A minibinder for an actinomycete tail fiber domain-containing protein

The target, a tail fiber domain-containing protein from Actinomycetes, or possibly one domain of it, has this sequence: MYGGIVSDEGVDEVQLAEIEEIALSATPGPWYVRYFDDQVAMNLIAVGTRAGDAVQRFPEFDSSGVVAATLVQHPRYVDISDGKWEENARFIAESRHVVPMLVAEVRRLRARLGQLGETE

The starting minibinder has 69 residues: MTPEEYKELLKLRAKRFLQISEKLAKDNGASKFEVRTEDKDDYINIYSSIESPNATINLTLYLPKKEPQ

Backbone model:
Amino acid sequence: MYGGIVSDEGVDEVQLAEIEEIALSATPGPWYVRYFDDQVAMNLIAVGTRAGDAVQRFPEFDSSGVVAATLVQHPRYVDISDGKWEENARFIAESRHVVPMLVAEVRRLRARLGQLGETE
Amino acid sequence: MTPEEYKELLKLRAKRFLQISEKLAKDNGASKFEVRTEDKDDYINIYSSIESPNATINLTLYLPKKEPQ
Repeated sequence: MYGGIVSDEGVDEVQLAEIEEIALSATPGPWYVRYFDDQVAMNLIAVGTRAGDAVQRFPEFDSSGVVAATLVQHPRYVDISDGKWEENARFIAESRHVVPMLVAEVRRLRARLGQLGETE
Repeated sequence: MTPEEYKELLKLRAKRFLQISEKLAKDNGASKFEVRTEDKDDYINIYSSIESPNATINLTLYLPKKEPQ
């Protein structure tokens, strides 16, 4: 049996509201990825609220506004991550604005589909 | 390198790690900043724990007492 084009098959409005609330409860954006490399003890890849140049070195590194961070030890005698911290940091930072944007887009498309069903 | 040179490198790494940890704490307005050292037969671990309004930051530095190959 064929259901409606836009139905309860996907994310429903209760779930959208919960996703939106999680985003609104977190530190406001925008979020950026920041890099610190001291070449002596550690590399730091941080996600935070401050934009900045690509790579900074101690002591000039301004790490204010950190929301999440990981240490990549120099040298790497111990693996503190699966090697994907840069990719993960980008995903975390981009999700800050993408999640609310997608919630809004889902609602817009559902309203549009409702209009089309009424105006054949 | 010689064992003596390696020991000096370990001291530099420990010092730099603590300087960076302190800067992170200050830059983020930390309400708590704690450092702990674990000194074992063949390695030293240094742990920094930083509590800030936006995040909890935990850093670990592993310092093997003999230069790894």

The site combines nonpolar target side chains, including Phe36, Met42, Leu44 and Leu71, with loops that carry Asp38, Val40, Phe58 to Val66, and Tyr77. The binder meets it with its first helix and third strand. All structures here are computed models, and the binding outcomes are predictions drawn from them, not measurements. Each round makes one mutation in the template, the best design up to that point, and is judged against it.

The first round, R16Y in the helix, is predicted to be strongly deleterious. Binder Arg16 lies against target Asp38, Val40, Ala41 and Phe58, where its positive tip can complement the acid and its long stem the nonpolar groups. With tyrosine, which is neutral and stiffer, the binder cannot be placed reliably on the target.

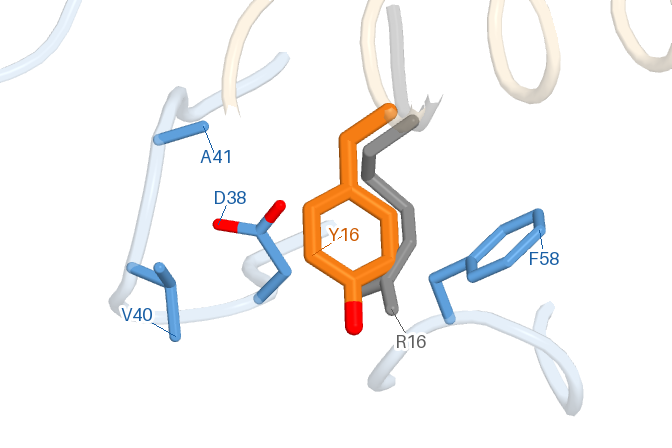
R16Y beside target Asp38, Val40, Ala41 and Phe58, with the old side chain gray, the new one orange and target residues blue. The close-ups each come from a single predicted structure, whose polar contacts are dashed; the description keeps to bonds found in a majority of the models.

R16N, at the same position, is expected to hurt, and it too yields no dependable model of the complex. Asparagine is polar but short and uncharged, which suggests that polarity alone cannot replace arginine beside target Asp38.

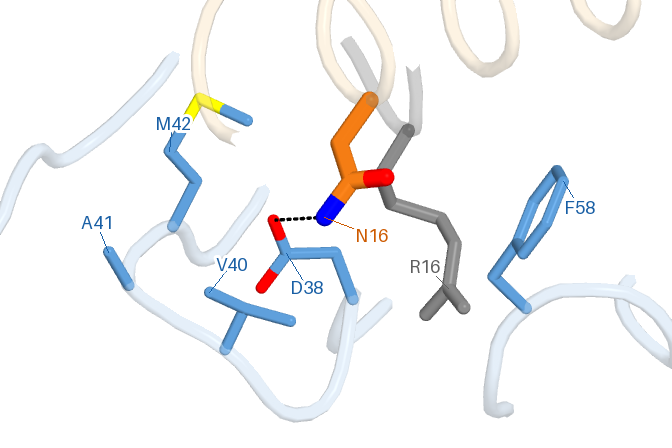
R16N with target Asp38, Val40, Ala41, Met42 and Phe58.

With N54D, in a binder loop, predicted affinity is lower. Asn54 only grazes target Thr27, Gly65, Val66 and Val67, and the variant's placement is uncertain. Trading a hydrogen bond donor for a negative charge may be unfavorable here, but such faint contacts do not settle the cause.

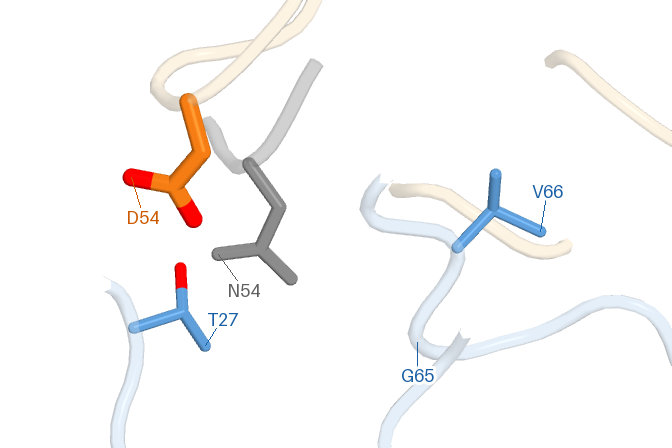
N54D, overlaid on the template's pose, near target Thr27, Gly65 and Val66.

The helix variant Q19W is predicted to bind much more tightly. Binder Gln19 rests only on target Phe58, whereas tryptophan reaches Phe36, Phe58, Pro59 and Phe61. Covering this largely aromatic patch with a broad indole ring probably accounts for the gain. Nearby, binder Arg16 gains a hydrogen bond to the backbone of target Asp38, and binder Arg13 leaves target Val40 and Pro75 and bonds to Gln73. The variant becomes the template.

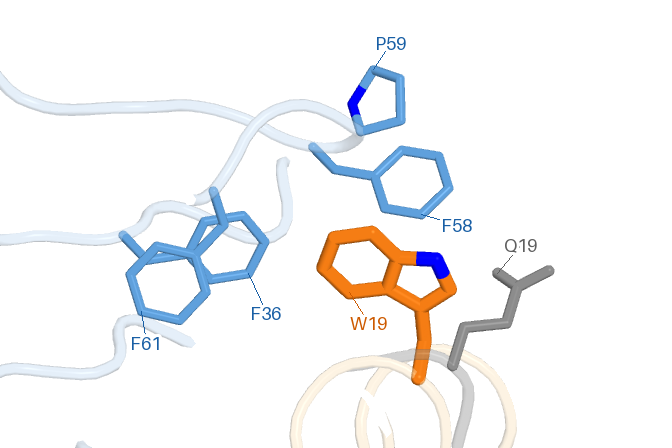
Q19W with target Phe36, Phe58, Pro59 and Phe61.

On this new template, R16F is predicted to be very harmful. Phenylalanine can neither donate the hydrogen bond to target Asp38 nor complement its charge, and no convincing bound arrangement emerges. A nonpolar ring seems a poor substitute even with target Val40 and Phe58 close by.

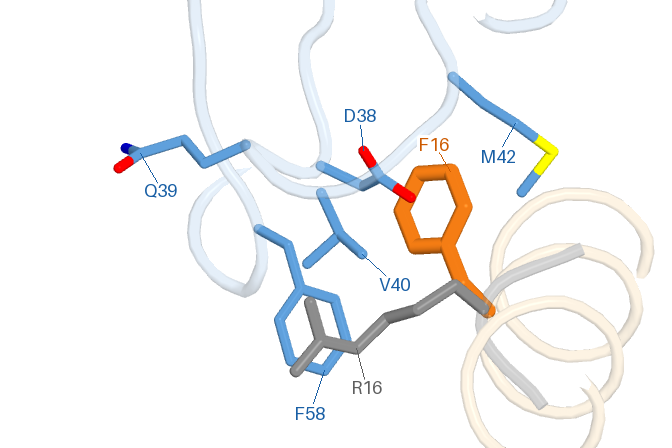
R16F with target Asp38, Gln39, Val40, Met42 and Phe58.

The next round repeats R16Y, now alongside binder Trp19, and it is again expected to hurt greatly. The binder's position remains unresolved. Apparently the added tryptophan cannot make up for the loss of arginine's reach and charge.

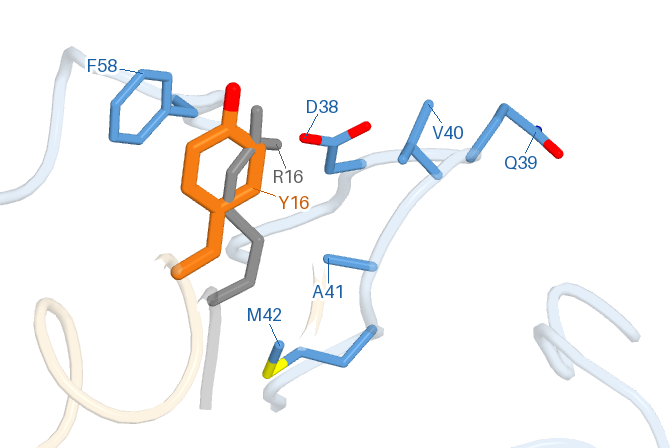
R16Y with target Asp38 through Met42 and Phe58.

R13Q, a helical turn earlier, is predicted to be beneficial. Binder Arg13 contacts target Ala41 and Tyr77 and hydrogen bonds to Gln73, while the shorter, neutral glutamine settles against Ala41 and Met42. Binder Ile20 replaces Phe17 on target Met42, and binder Leu61 gains target Leu71. This repacking may outweigh the lost hydrogen bond. R13Q joins Q19W in the template.

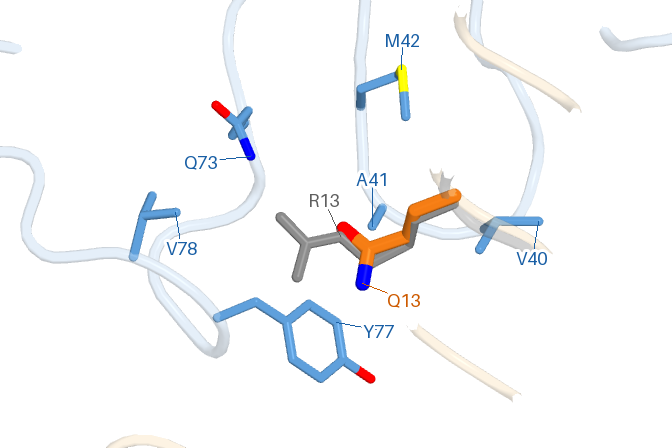
R13Q with target Ala41, Met42, Gln73, Tyr77 and their neighbors.

In the third strand, A55G is predicted to be neutral. The alanine methyl touches target Val67, and glycine keeps no lasting contact, so that small interaction seems to contribute little. The template retains alanine.

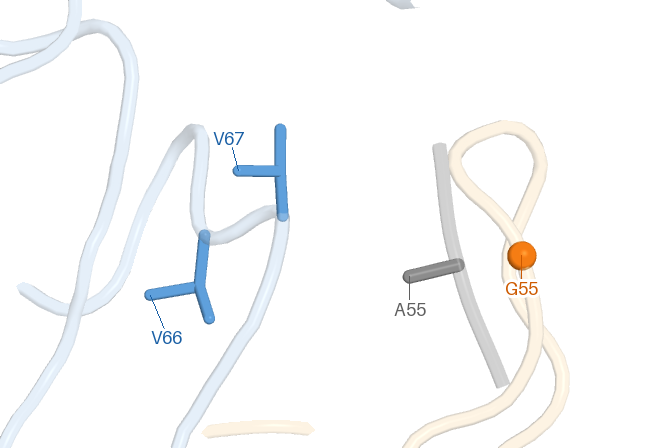
A55G beside target Val66 and Val67.

Farther along the strand, T60H leaves predicted affinity about the same and is not kept. Threonine and histidine both merely brush target Leu71 and Gln73, as befits a side chain at the margin of the interface.

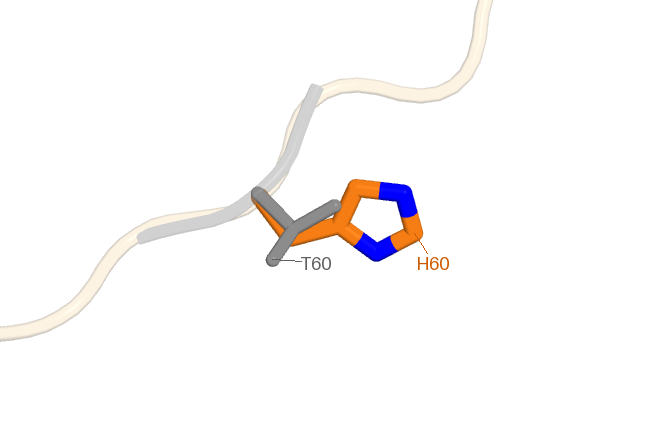
T60H, with no target residue near enough to be drawn.

Next door, L59F is predicted to be harmless but brings no clear gain. Leucine contacts target Leu44 and Thr70, and phenylalanine contacts Leu44, Ala69 and Leu71. Among other shifts, binder Glu67 forms a salt bridge with target Arg76, while binder Ile20 loses target Met42 and Leu44. Gains and losses plausibly cancel, and Leu59 stays.

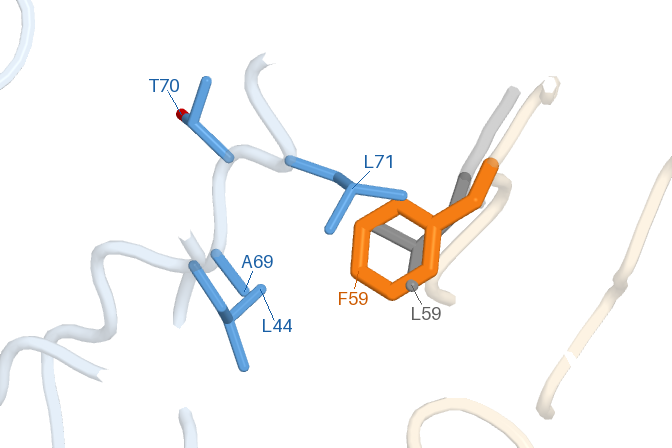
L59F with target Leu44, Ala69, Thr70 and Leu71.

The strand variant A55L is predicted to bind more weakly. Where alanine sits against target Val67, leucine only skims Val66 and Val67. Binder Ile57 also loses target Val66, and binder Leu59 loses target Leu44, suggesting that the extra bulk unseats the strand.

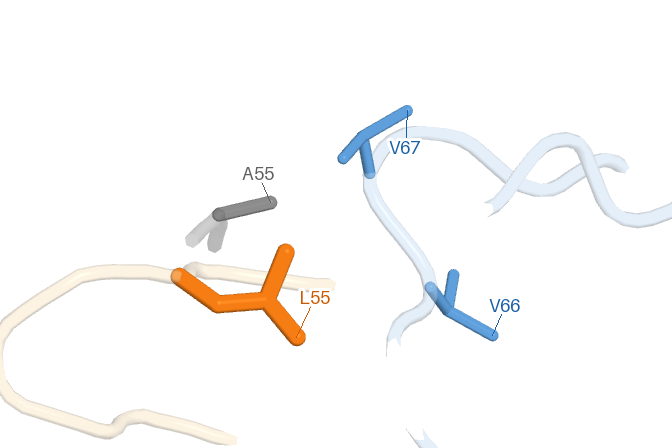
A55L beside target Val66 and Val67.

Back in the helix, K23V is predicted to be deleterious. Binder Lys23 lies along target Phe61 and hydrogen bonds to its backbone. Valine, presumably too short for either interaction, preserves only the bond from its own backbone to target Ser63.

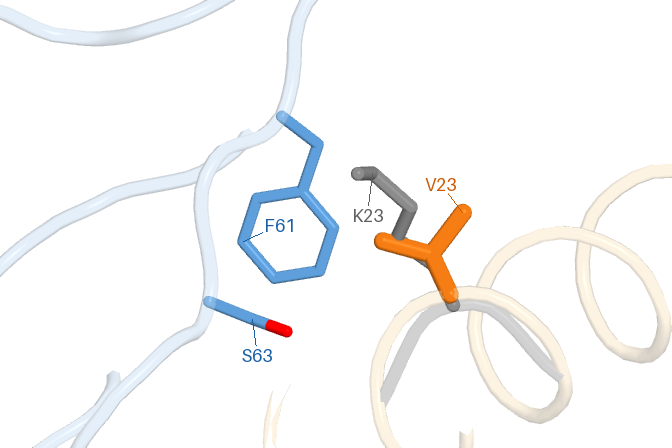
K23V with target Phe61 and Ser63.

For L12Y, earlier in the helix, predicted affinity is far lower. Both side chains contact target Val40, but in the variant binder Gln13, Ile20 and Leu59 lose target Met42, Leu44 and Thr70, respectively. The larger ring may shift the binder, although the contacts do not fully explain so large a penalty.

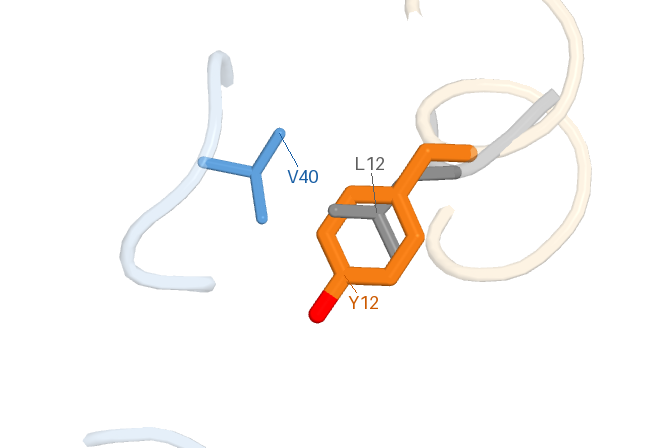
L12Y beside target Val40.

N58P, in the third strand, is expected to help. Asparagine has no persistent target contact, and proline only just reaches target Ala69, but a hydrogen bond appears between binder Asn54 and target Thr27. The benefit is probably indirect, perhaps because proline restricts the backbone to a suitable shape. The mutation is carried forward with Q19W and R13Q.

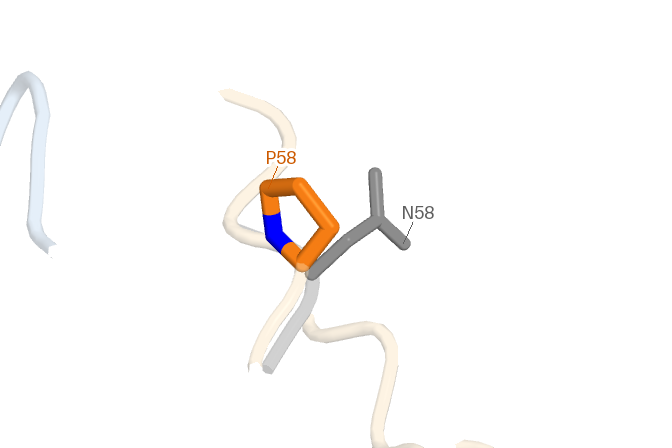
N58P, with no target residue within drawing range.

A55I, made on this template, is predicted to be harmful. Isoleucine keeps the contact with target Val67, but binder Asn54 loses its bond to target Thr27, and binder Trp19 loses target Phe61. As with leucine, binder Ile57 parts from target Val66, which points to limited room at position 55.

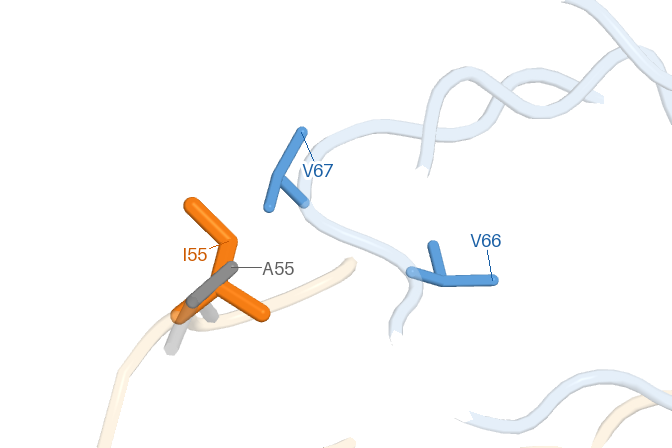
A55I beside target Val66 and Val67.

The helix mutation L24N is expected to hurt severely. Binder Leu24 nestles against target Leu44, Ser63 and Val66, and with asparagine no trustworthy complex is obtained. A small amide would cover less of this mostly nonpolar surface and be costly to remove from water.

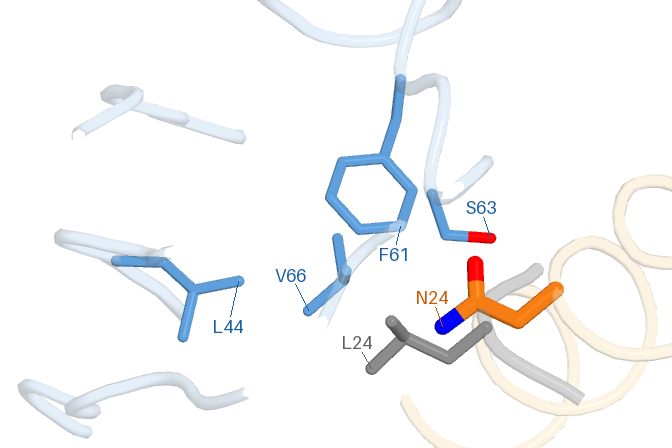
L24N with target Leu44, Phe61, Ser63 and Val66.

With L24Q, the design is predicted to bind far more weakly, and its position is again uncertain. Glutamine's extra methylene brings no rescue, so the trouble appears to be polarity more than length.

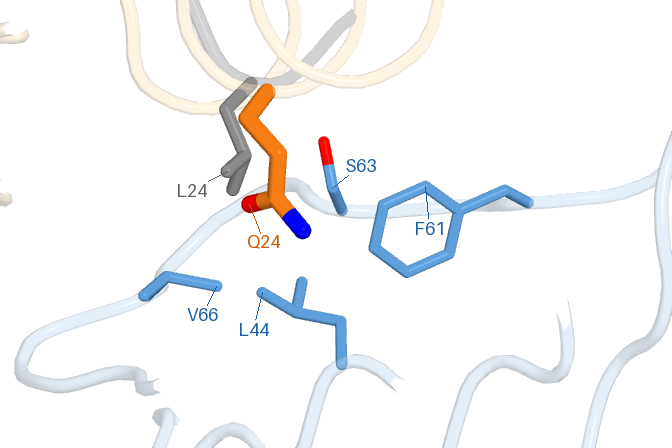
L24Q, overlaid on the template's pose, with target Leu44, Phe61, Ser63 and Val66.

I20M, one turn away, is predicted to be neutral. Both side chains contact target Phe36 and Leu44, and methionine exchanges target Met42 for Phe61 and Leu71. Binder Phe17 takes up Met42, while binder Lys23 loses its backbone bond to target Ser63. This nonpolar region seems to accept either shape, and the template keeps isoleucine.

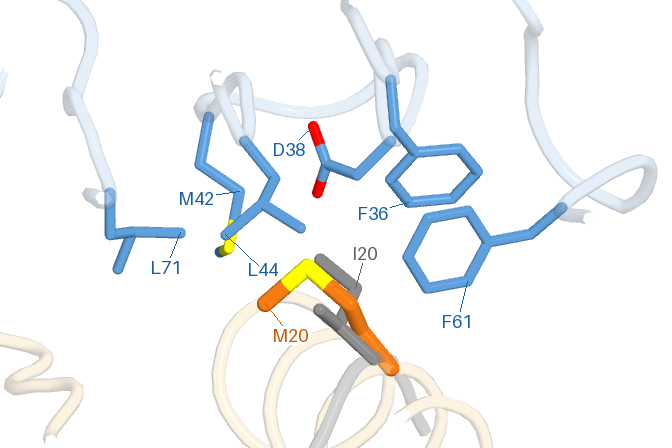
I20M with target Phe36, Asp38, Met42, Leu44, Phe61 and Leu71.

The best design overall carries R13Q, Q19W and N58P, and its predicted affinity is much higher than that of the starting binder. Its sequence is: MTPEEYKELLKLQAKRFLWISEKLAKDNGASKFEVRTEDKDDYINIYSSIESPNATIPLTLYLPKKEPQ

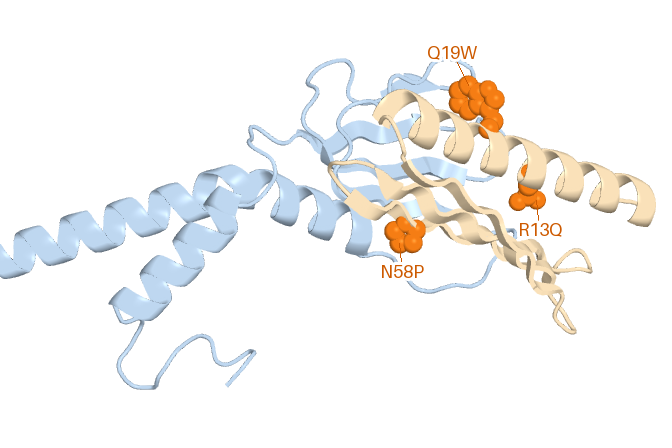
The final complex, with the target pale blue, the binder pale orange and the mutated side chains as orange spheres.

Against this target, the predictions favor a helix that combines nonpolar packing with long polar side chains that reach the target's loop backbone. Binder position 19 does well with tryptophan over target Phe36, Phe58, Pro59 and Phe61. Position 16 calls for arginine beside target Asp38, and position 23 prefers lysine to valine beside target Phe61. Leucine suits positions 12 and 24, either isoleucine or methionine serves at 20, and glutamine is preferred to arginine at 13. Binder Asp27, Asn28 and Tyr62 add hydrogen bonds in the model, though their importance is untested.

Along the binder's strand, the predictions favor a small residue at 55 and proline at 58, and they tolerate phenylalanine at 59 and histidine at 60. They argue against aromatic residues or asparagine at 16, polar amides at 24, tyrosine at 12, aspartate at 54 and bulky side chains at 55.